A phenylalanine exposed on a helix marked this site, surrounded by hydrophobic residues and a rim of charged ones. The target was an SXP/RAL-2 family protein from Panagrolaimus with an Ani s 5-like cation-binding domain. All structures and outcomes described here were computed, and none was measured.

Target sequence: MEMKLFVFFIFSTFVASKDLRLTKTIREEDFPFLLDVNEESKKEFTDVLFSWNITLTQKINLLDSWANKQSDGVKKDYEEWKSEVQGFINLMKTLHEKKTANYSAEAKLADQKFFEISQNDELTPQQKCEYFWNLYNFASEKVRNEAKLRSPSSYNCSEPPKFISKTFDIDHD

Starting minibinder, 65 residues: MDDDDDEELIFLAKILLELIEVAKNPEKPREILESKGINDKQLKIIRKFAIYYIIVFGIYYIPLI

Backbone model:
């Protein structure tokens, strides 16, 4: 399997999360520190990471507790992973600010609300889904097009997307 | 991060944002990656960023964006 094809599947899954959930390919290999833990510990990690009904703050606390139960090597790799994630978050903030500099005032506000929702560590994924629905539904068509807001109409916030539920599934993608 | 060119990571993150904007059309992401000459190492980084974007930002419905 080509790396280019795999990256394409990730973006196909972005599109397919609207249409189909079957193409998502987030695997345990995407988290190298998981390869060194037993299956029960992997399940604990993934159940927390992909939980639909806890906040990011709660997830981080639970994942930190999980990591403290693991070997020193796993814990070290987990901490490095967290550092990489934080660097990515900071990069995305900067890029969104630059991307939107030339938006109309209304489109800037919509993108600002989008990022405020996405960065709110005190919301569950279900709550974020609901707030993204509200953002899309209350935006004009002009604002939706300029800010690149997507239609959430085919997505039910009551349950996680199927590609998430199949990402680390035991069915062995 | 300073072990690698920070400018390269910025470039790859911008590509991710561009791909997300056109993701509803599967041919557009492929076209962008080919036109930019993205190699296998760079694709791996973009995939990692996409996973972070989904998991951390709670954008589980990225096609909605």
């Amino acid at each position: 399997m080509e790396m280019k094809l795999f990256v394409f599947f990730i973006f196909s899954t972005f599109v397919a999360s609207k249409d189909l959930r079957l193409t998502k390919t987030i695997r345990e290999e995407d988290f190298p520190f998981l390869l060194d833990v037993n299956e029960e510990s992997k399940k604990e990690f993934t159940d927390v990471l992909f939980s639909w009904n806890i906040t990011l703050t709660q997830k981080i606390n639970l994942l930190d507790s999980w990591a403290n139960k693991q070997s020193d090597g796993v814990k070290k790799d987990y901490e490095e992973w967290k550092s990489e994630v934080q660097g990515f978050i900071n990069l995305m903030k900067t890029l969104h600010e630059k991307k939107t500099a030339n938006y109309s005032a209304e489109a800037k506000l919509a993108d600002q609300k989008f990022f405020e929702i996405s960065q709110n560590d005190e919301l569950t994924p279900q709550q974020k889904c609901e707030y993204f629905w509200n953002l899309y539904n209350f935006a004009s068509e002009k604002v939706r097009n300029e800010a690149k807001l997507r239609s959430p109409s085919s997505y039910n916030c009551s349950e996680p997307p199927k590609f998430i539920s199949k990402t680390f599934d035991i069915d062995h993608d | 991060m300073d072990d690698d060119d920070d400018e390269e990571l910025i470039f790859l993150a911008k590509i991710l944002l561009e791909l997300i904007e056109v993701a509803k059309n599967p041919e557009k992401p492929r076209e962008i990656l080919e036109s930019k000459g993205i190699n296998d190492k760079q694709l791996k980084i973009i995939r990692k960023f996409a996973i972070y974007y989904i998991i951390v930002f709670g954008i589980y419905y990225i096609p909605l964006i």

That phenylalanine, target Phe88, met binder Leu16 from the first helix and Phe49, Tyr52, Tyr53 and Phe57 from the third. The loop after the third helix reached toward target Trp52, Phe114 and Phe132. Each variant was made from the incumbent, the best design up to that point, and compared with it.

## Variant 1: positions 19, 44 and 57

Leu19Lys + Lys44Pro + Phe57Leu ranked worse than the starting design, and the binder could not be placed reliably. Binder Phe57 had rested against target Phe88, Met92, Phe115, Ser118 and Gln119, whereas Leu19 and Lys44 had no consistent target partners. Proline may have disturbed the third helix, or lysine the binder's own packing, so the loss could not be pinned on Leu57.

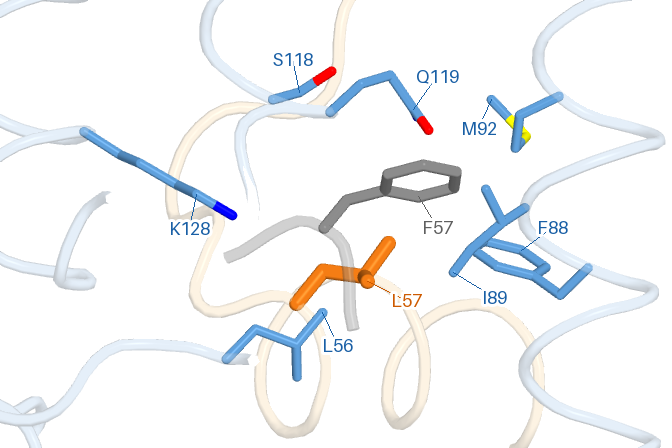
Phe57Leu near target Phe88, Met92 and Ser118, with the old side chain gray, the new one orange and target residues blue. In every panel, a dashed line is a polar contact in that particular model; the description keeps to bonds found in a majority of the models.

## Variant 2: positions 60 and 61

Tyr60Phe + Tyr61Asp gave a predicted gain and became the incumbent. Without its hydroxyl, binder residue 60 lost a hydrogen bond to target Lys59, but in a shifted pose its ring kept Trp52 and Pro161 and reached Pro152 and Phe163. Binder Tyr61 had lain against target Tyr155, while Asp61 only grazed Arg150 and Ser153. The loop may have settled more comfortably, though neither mutation could be credited alone.

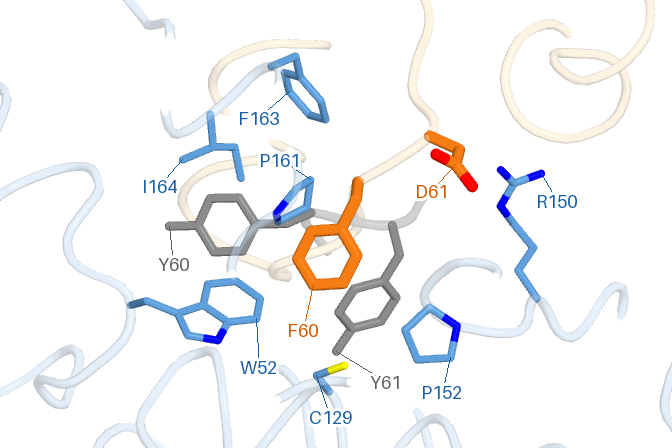
Tyr60Phe + Tyr61Asp beside target Trp52, Arg150, Pro152, Pro161 and Phe163.

## Variant 3: position 20

Ile20Asp made a poorer predicted binder. Binder Ile20 had hydrogen-bonded through its backbone to target Arg150, and Asp20 formed a salt bridge with the same arginine. The charge pair perhaps failed to repay the cost of stripping water from a carboxylate and putting a weak helix former in place of a hydrophobic residue.

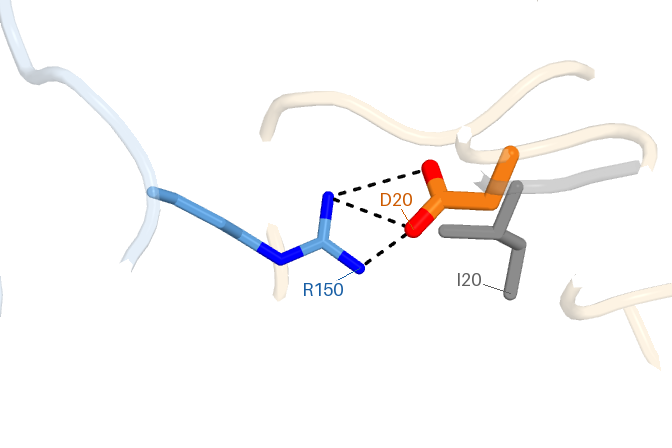
Ile20Asp next to target Arg150.

## Variant 4: positions 10, 45 and 64

Ile10Pro + Ile45Leu + Leu64Tyr brought a large predicted loss and left the binding geometry uncertain. Binder Ile10 had brushed target Leu91 and Leu95, Leu64 had leaned on target Ile26, and Ile45 had made no lasting contact. Proline, which cannot donate a helical hydrogen bond, was a plausible cause, as was the bulkier residue at 64.

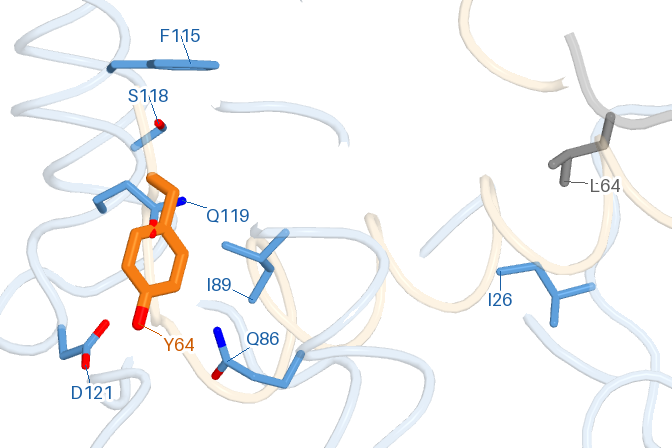
Leu64Tyr, with the variant overlaid on the earlier design's pose, shown with target Ile26, Gln86 and Ile89.

## Variant 5: position 59

Ile59Pro was predicted to boost binding and was carried forward. Where binder Ile59 had touched target Phe114, Pro59 nestled among Trp52, Cys129, Phe132 and Pro152, and its backbone hydrogen-bonded with Ser153, including to that residue's main chain. Elsewhere, binder Glu21 gained a salt bridge to target Lys148, while binder Phe60 left target Trp52 and Pro161. Proline probably held the loop in a shape suited to backbone pairing while offering a compact nonpolar ring to the aromatic surroundings.

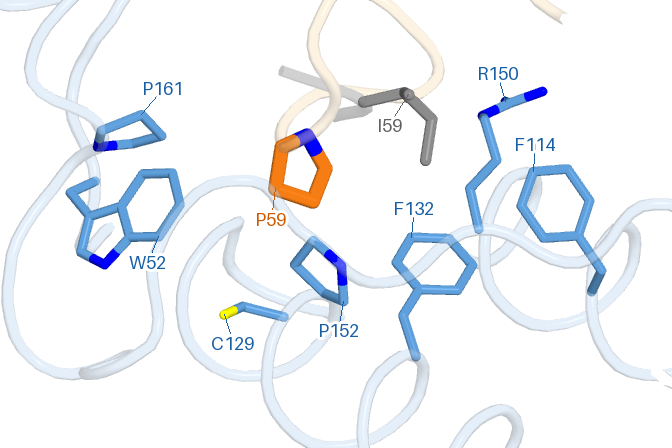
Ile59Pro among target Trp52, Phe114, Cys129, Phe132 and Pro152.

## Variant 6: position 14

Lys14Glu left the ranking essentially unchanged and was not kept. Both side chains lay against target Leu95, and the glutamate added a salt bridge to target Lys98. Either stem could apparently cover the leucine, and competition from water may have left the new ion pair worth little.

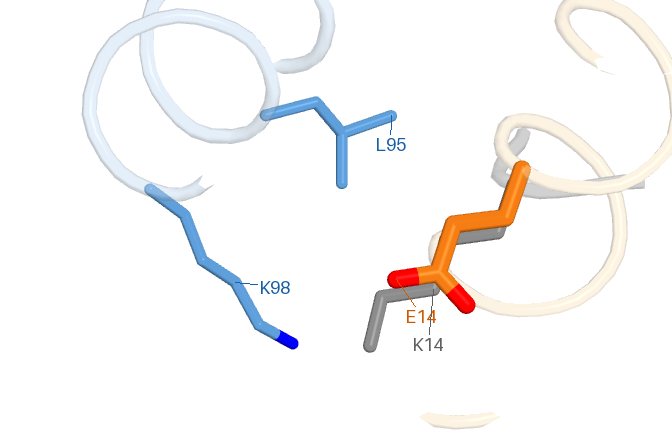
Lys14Glu with target Leu95 and Lys98.

## Variant 7: positions 13, 52 and 60

Ala13Val + Tyr52Ile + Phe60Lys ranked far worse. The binder moved, and its Ile52 retained target Val85 and Phe88 but lacked the tyrosine's contact with Trp81 and hydrogen bond to Glu84. Binder Phe60 had covered target Phe114, Phe132 and Arg150 through Pro152; Lys60 kept only Phe114 of these, adding a backbone hydrogen bond to Tyr155. Binder Val13 extended its reach from target Leu91 to Phe88 and Leu95. Removing the aromatic rings was the likelier harm, although valine could have crowded the interface.

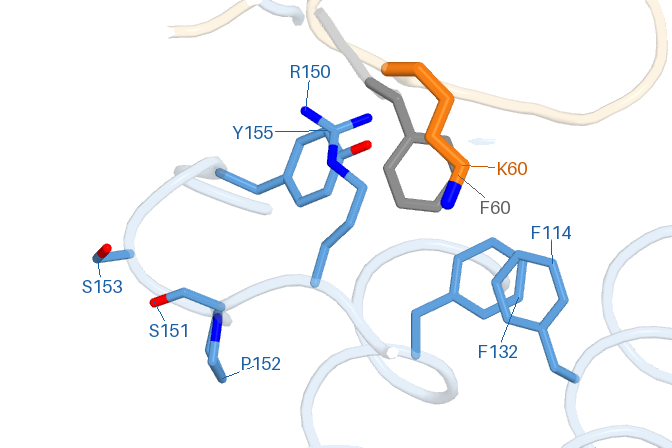
Phe60Lys with target Phe114, Phe132, Pro152 and Tyr155.

## Variant 8: positions 49 and 55

Phe49Arg + Ile55Val was predicted to diminish binding sharply. Binder residue 49 stayed on target Phe88 but lost Leu91. The shortened residue 55 kept target Leu49 and gained a backbone hydrogen bond to Lys59, but no longer reached Trp81. As the pose changed, binder Tyr53 also came off target Phe88. Together the mutations seemed to weaken the third helix's hydrophobic face.

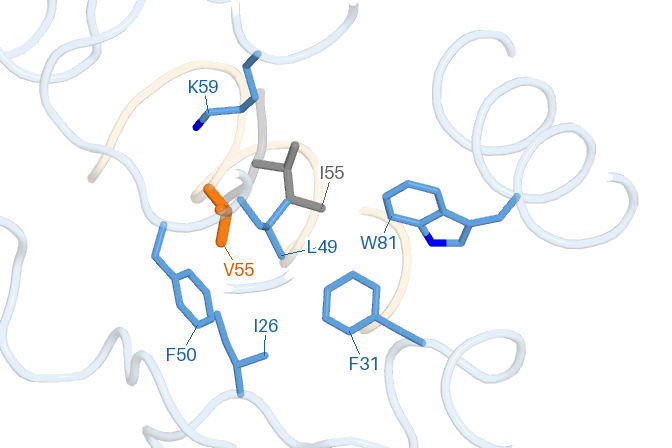
Ile55Val near target Leu49, Lys59 and Trp81.

## Variant 9: positions 51 and 61

With Ile51Leu + Asp61Thr, the design was a much poorer predicted binder. Binder Leu51 kept the isoleucine's contact with target Asp30 and added Phe31 and Phe168, while residue 61 moved from target Ser153 to Phe114. The repositioned binder lost its salt bridge from Glu21 to target Lys148 and its Phe49 contact with target Leu91. These changes did not clearly explain so large a drop.

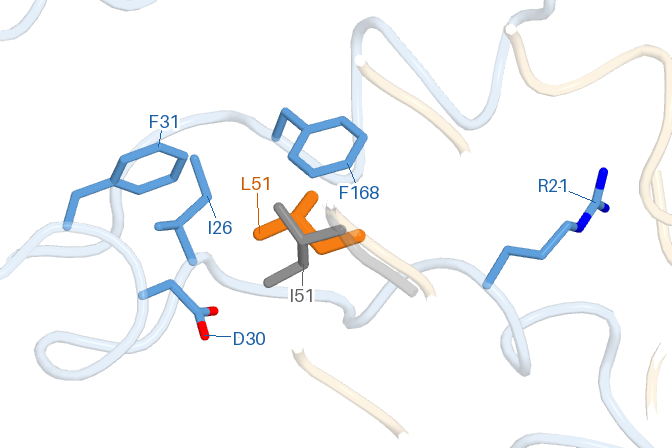
Ile51Leu beside target Ile26, Asp30, Phe31 and Phe168.

## Variant 10: position 57

Phe57Val ranked about level with the incumbent, which stayed. Binder Phe57 had contacted target Met92, Phe114, Phe115 and Ser118; valine gave up Met92 and Phe115 and picked up Phe132. Despite its extensive packing, the large ring appeared dispensable.

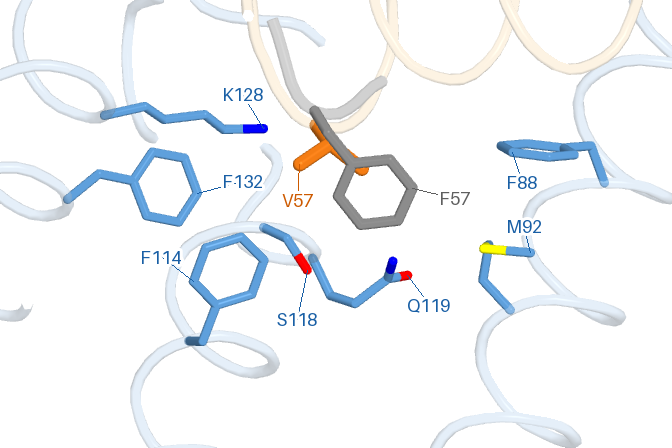
Phe57Val among target Met92, Phe114, Ser118 and Phe132.

## Variant 11: positions 17, 21 and 47

A large predicted loss followed from this combination, Leu17Lys + Glu21Tyr + Arg47Lys, and no dependable pose emerged. Binder Leu17 had covered target Met92 and Leu95, and Glu21 had paired with target Lys148. Binder Arg47 had linked target Asp30 and the Thr25 backbone. Charge on a hydrophobic patch, removal of a salt bridge and loss of arginine's branched hydrogen-bonding group could each have contributed.

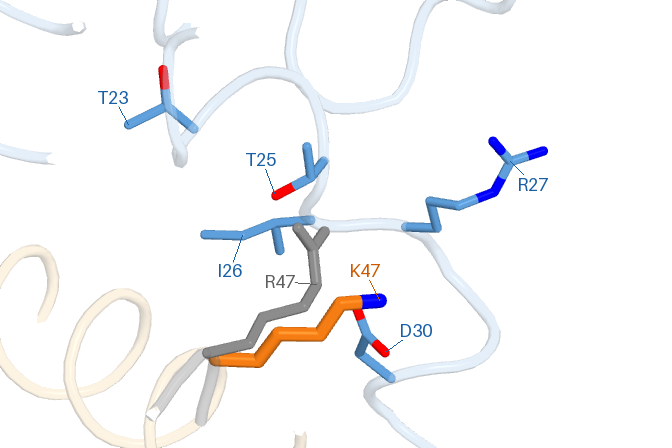
Arg47Lys near target Thr25, Arg27 and Asp30.

## Variant 12: positions 52, 60 and 65

Tyr52Ile + Phe60Pro + Ile65Leu ranked worse. Binder Ile52 again lacked the contacts with target Trp81 and Glu84, and Pro60 merely skimmed target Arg150 and Tyr155, leaving Phe114 and Phe132. In the altered pose, binder Pro59 lost its main-chain pairing with target Ser153. Residue 65 had no regular partner before or after, so the missing aromatics were again the likely cause.

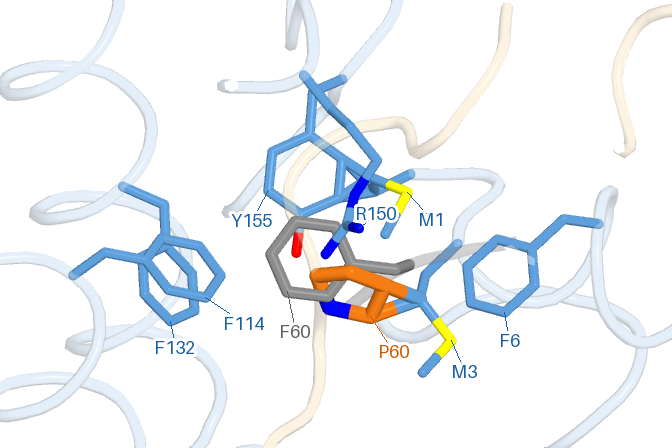
Phe60Pro with target Phe114, Phe132, Arg150 and Tyr155.

## Variant 13: positions 13, 57 and 65

Ala13Gly + Phe57Asn + Ile65Val produced a better predicted binder, and all three mutations were kept. Binder Asn57 exchanged the ring's broad packing for a hydrogen bond to target Ser118 and contact with Phe132. Binder Ala13 had sat on target Leu91, which Gly13 only brushed, and residue 65 still had no steady partner. The binder shifted, its Pro59 trading target Cys129 and Phe132 for Pro161. A neutral amide plausibly suited the serine hydroxyl, but its effect was not isolated.

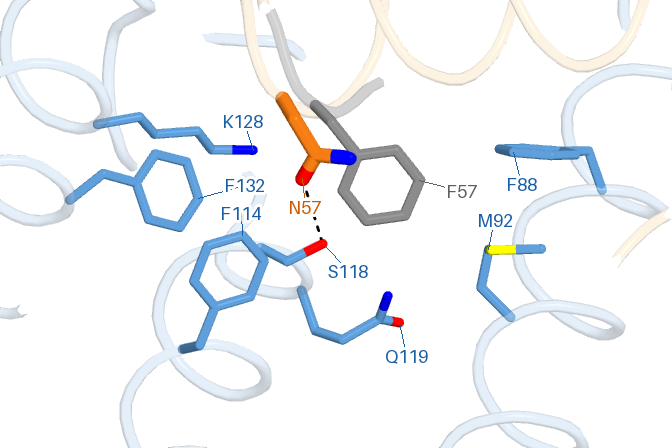
Phe57Asn near target Met92, Phe114, Ser118 and Phe132.

## Variant 14: positions 48 and 57

Lys48Met + Asn57Asp ranked far worse, with no trustworthy placement of the binder. Its Lys48 had made only glancing contact with target Glu84, while Asn57 had hydrogen-bonded to target Ser118. Aspartate may have been costly to bury beside target Phe132, although losing the positive charge near Glu84 could also have mattered.

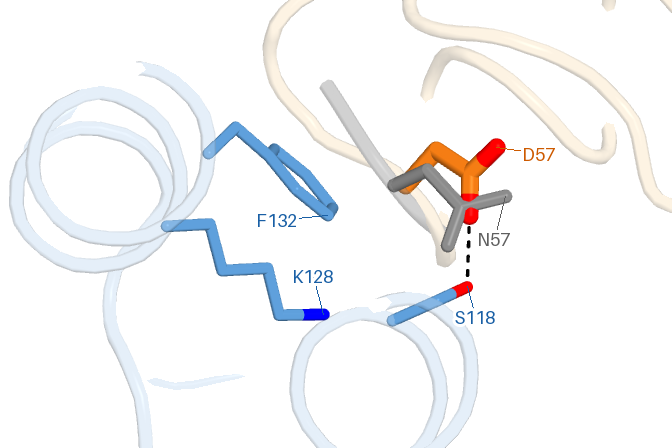
Asn57Asp with target Ser118, Lys128 and Phe132.

## Variant 15: position 53

Tyr53Arg on its own caused a large predicted loss. Binder Tyr53 had both rested on target Phe88 and hydrogen-bonded to Arg150; arginine kept only the Phe88 contact. The complex rearranged, separating binder Leu16 from target Phe88 and binder Ile20 from target Arg150. Replacing Arg150's hydrogen-bond partner with a like charge probably drove the movement, and new contacts near the target's C-terminus did not compensate.

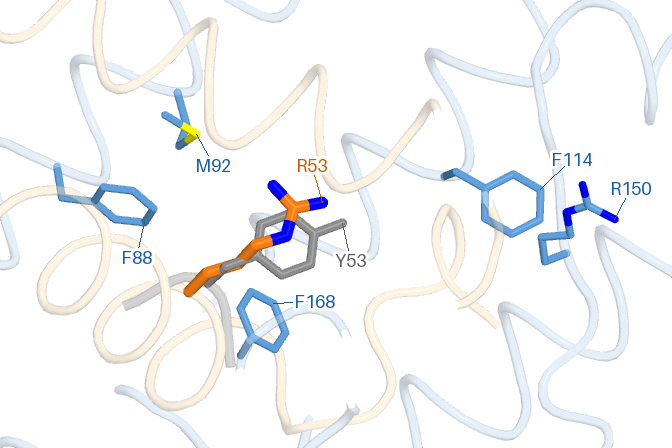
Tyr53Arg beside target Phe88, Met92 and Arg150.

## Variant 16: positions 17, 52 and 56

Leu17His + Tyr52Lys + Val56Leu was predicted to diminish binding greatly, and its pose was unresolved. Binder Leu17 had lain on target Leu95, Tyr52 on target Glu84, Val85 and Phe88, and Val56 on target Ile89. The polar replacements likely suited this mostly hydrophobic helix poorly, and the larger leucine may have added crowding.

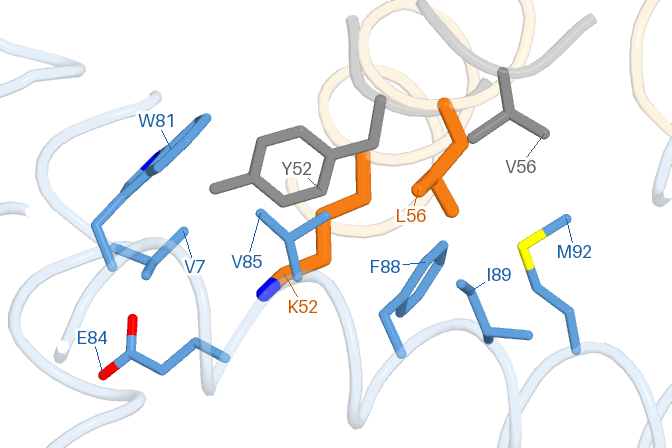
Tyr52Lys + Val56Leu with target Trp81, Glu84, Val85, Phe88 and Ile89.

## The final design and the site's preferences

Variant 13 was the best overall and ranked far better than the start, with a confidently predicted interface. It carried Ala13Gly + Phe57Asn + Ile59Pro + Tyr60Phe + Tyr61Asp + Ile65Val.

Final sequence: MDDDDDEELIFLGKILLELIEVAKNPEKPREILESKGINDKQLKIIRKFAIYYIIVNGPFDIPLV

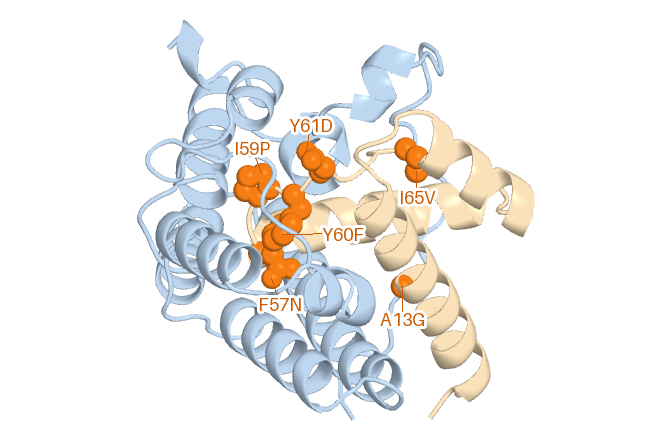
The final complex, with the target pale blue, the binder pale orange and side chains that differ from the start as orange spheres.

The predictions favored a hydrophobic face around target Phe88, built from binder Leu16, Leu17, Phe49, Ile55 and Val56, with tyrosines at 52 and 53 that also hydrogen-bonded to target Glu84 and Arg150. At the edges, binder Glu21 and Arg47 paired with target Lys148 and Asp30, and binder Ile51 lay on target Ile26. In the binder's loop they favored proline at 59, its backbone paired with target Ser153, followed by phenylalanine and aspartate. Position 57 accepted a smaller neutral side chain, valine or asparagine. The evidence was most direct for Ile20, Tyr53 and Pro59, each tested by a single mutation.

The predictions disfavored aspartate at binder position 20 and arginine at 53. Less certainly, because these came in combinations, they disfavored proline in the helices, charge at 17, 49 or 57, and loss of the rings at 52 and 60. An added salt bridge at 14 or 20 brought no predicted gain.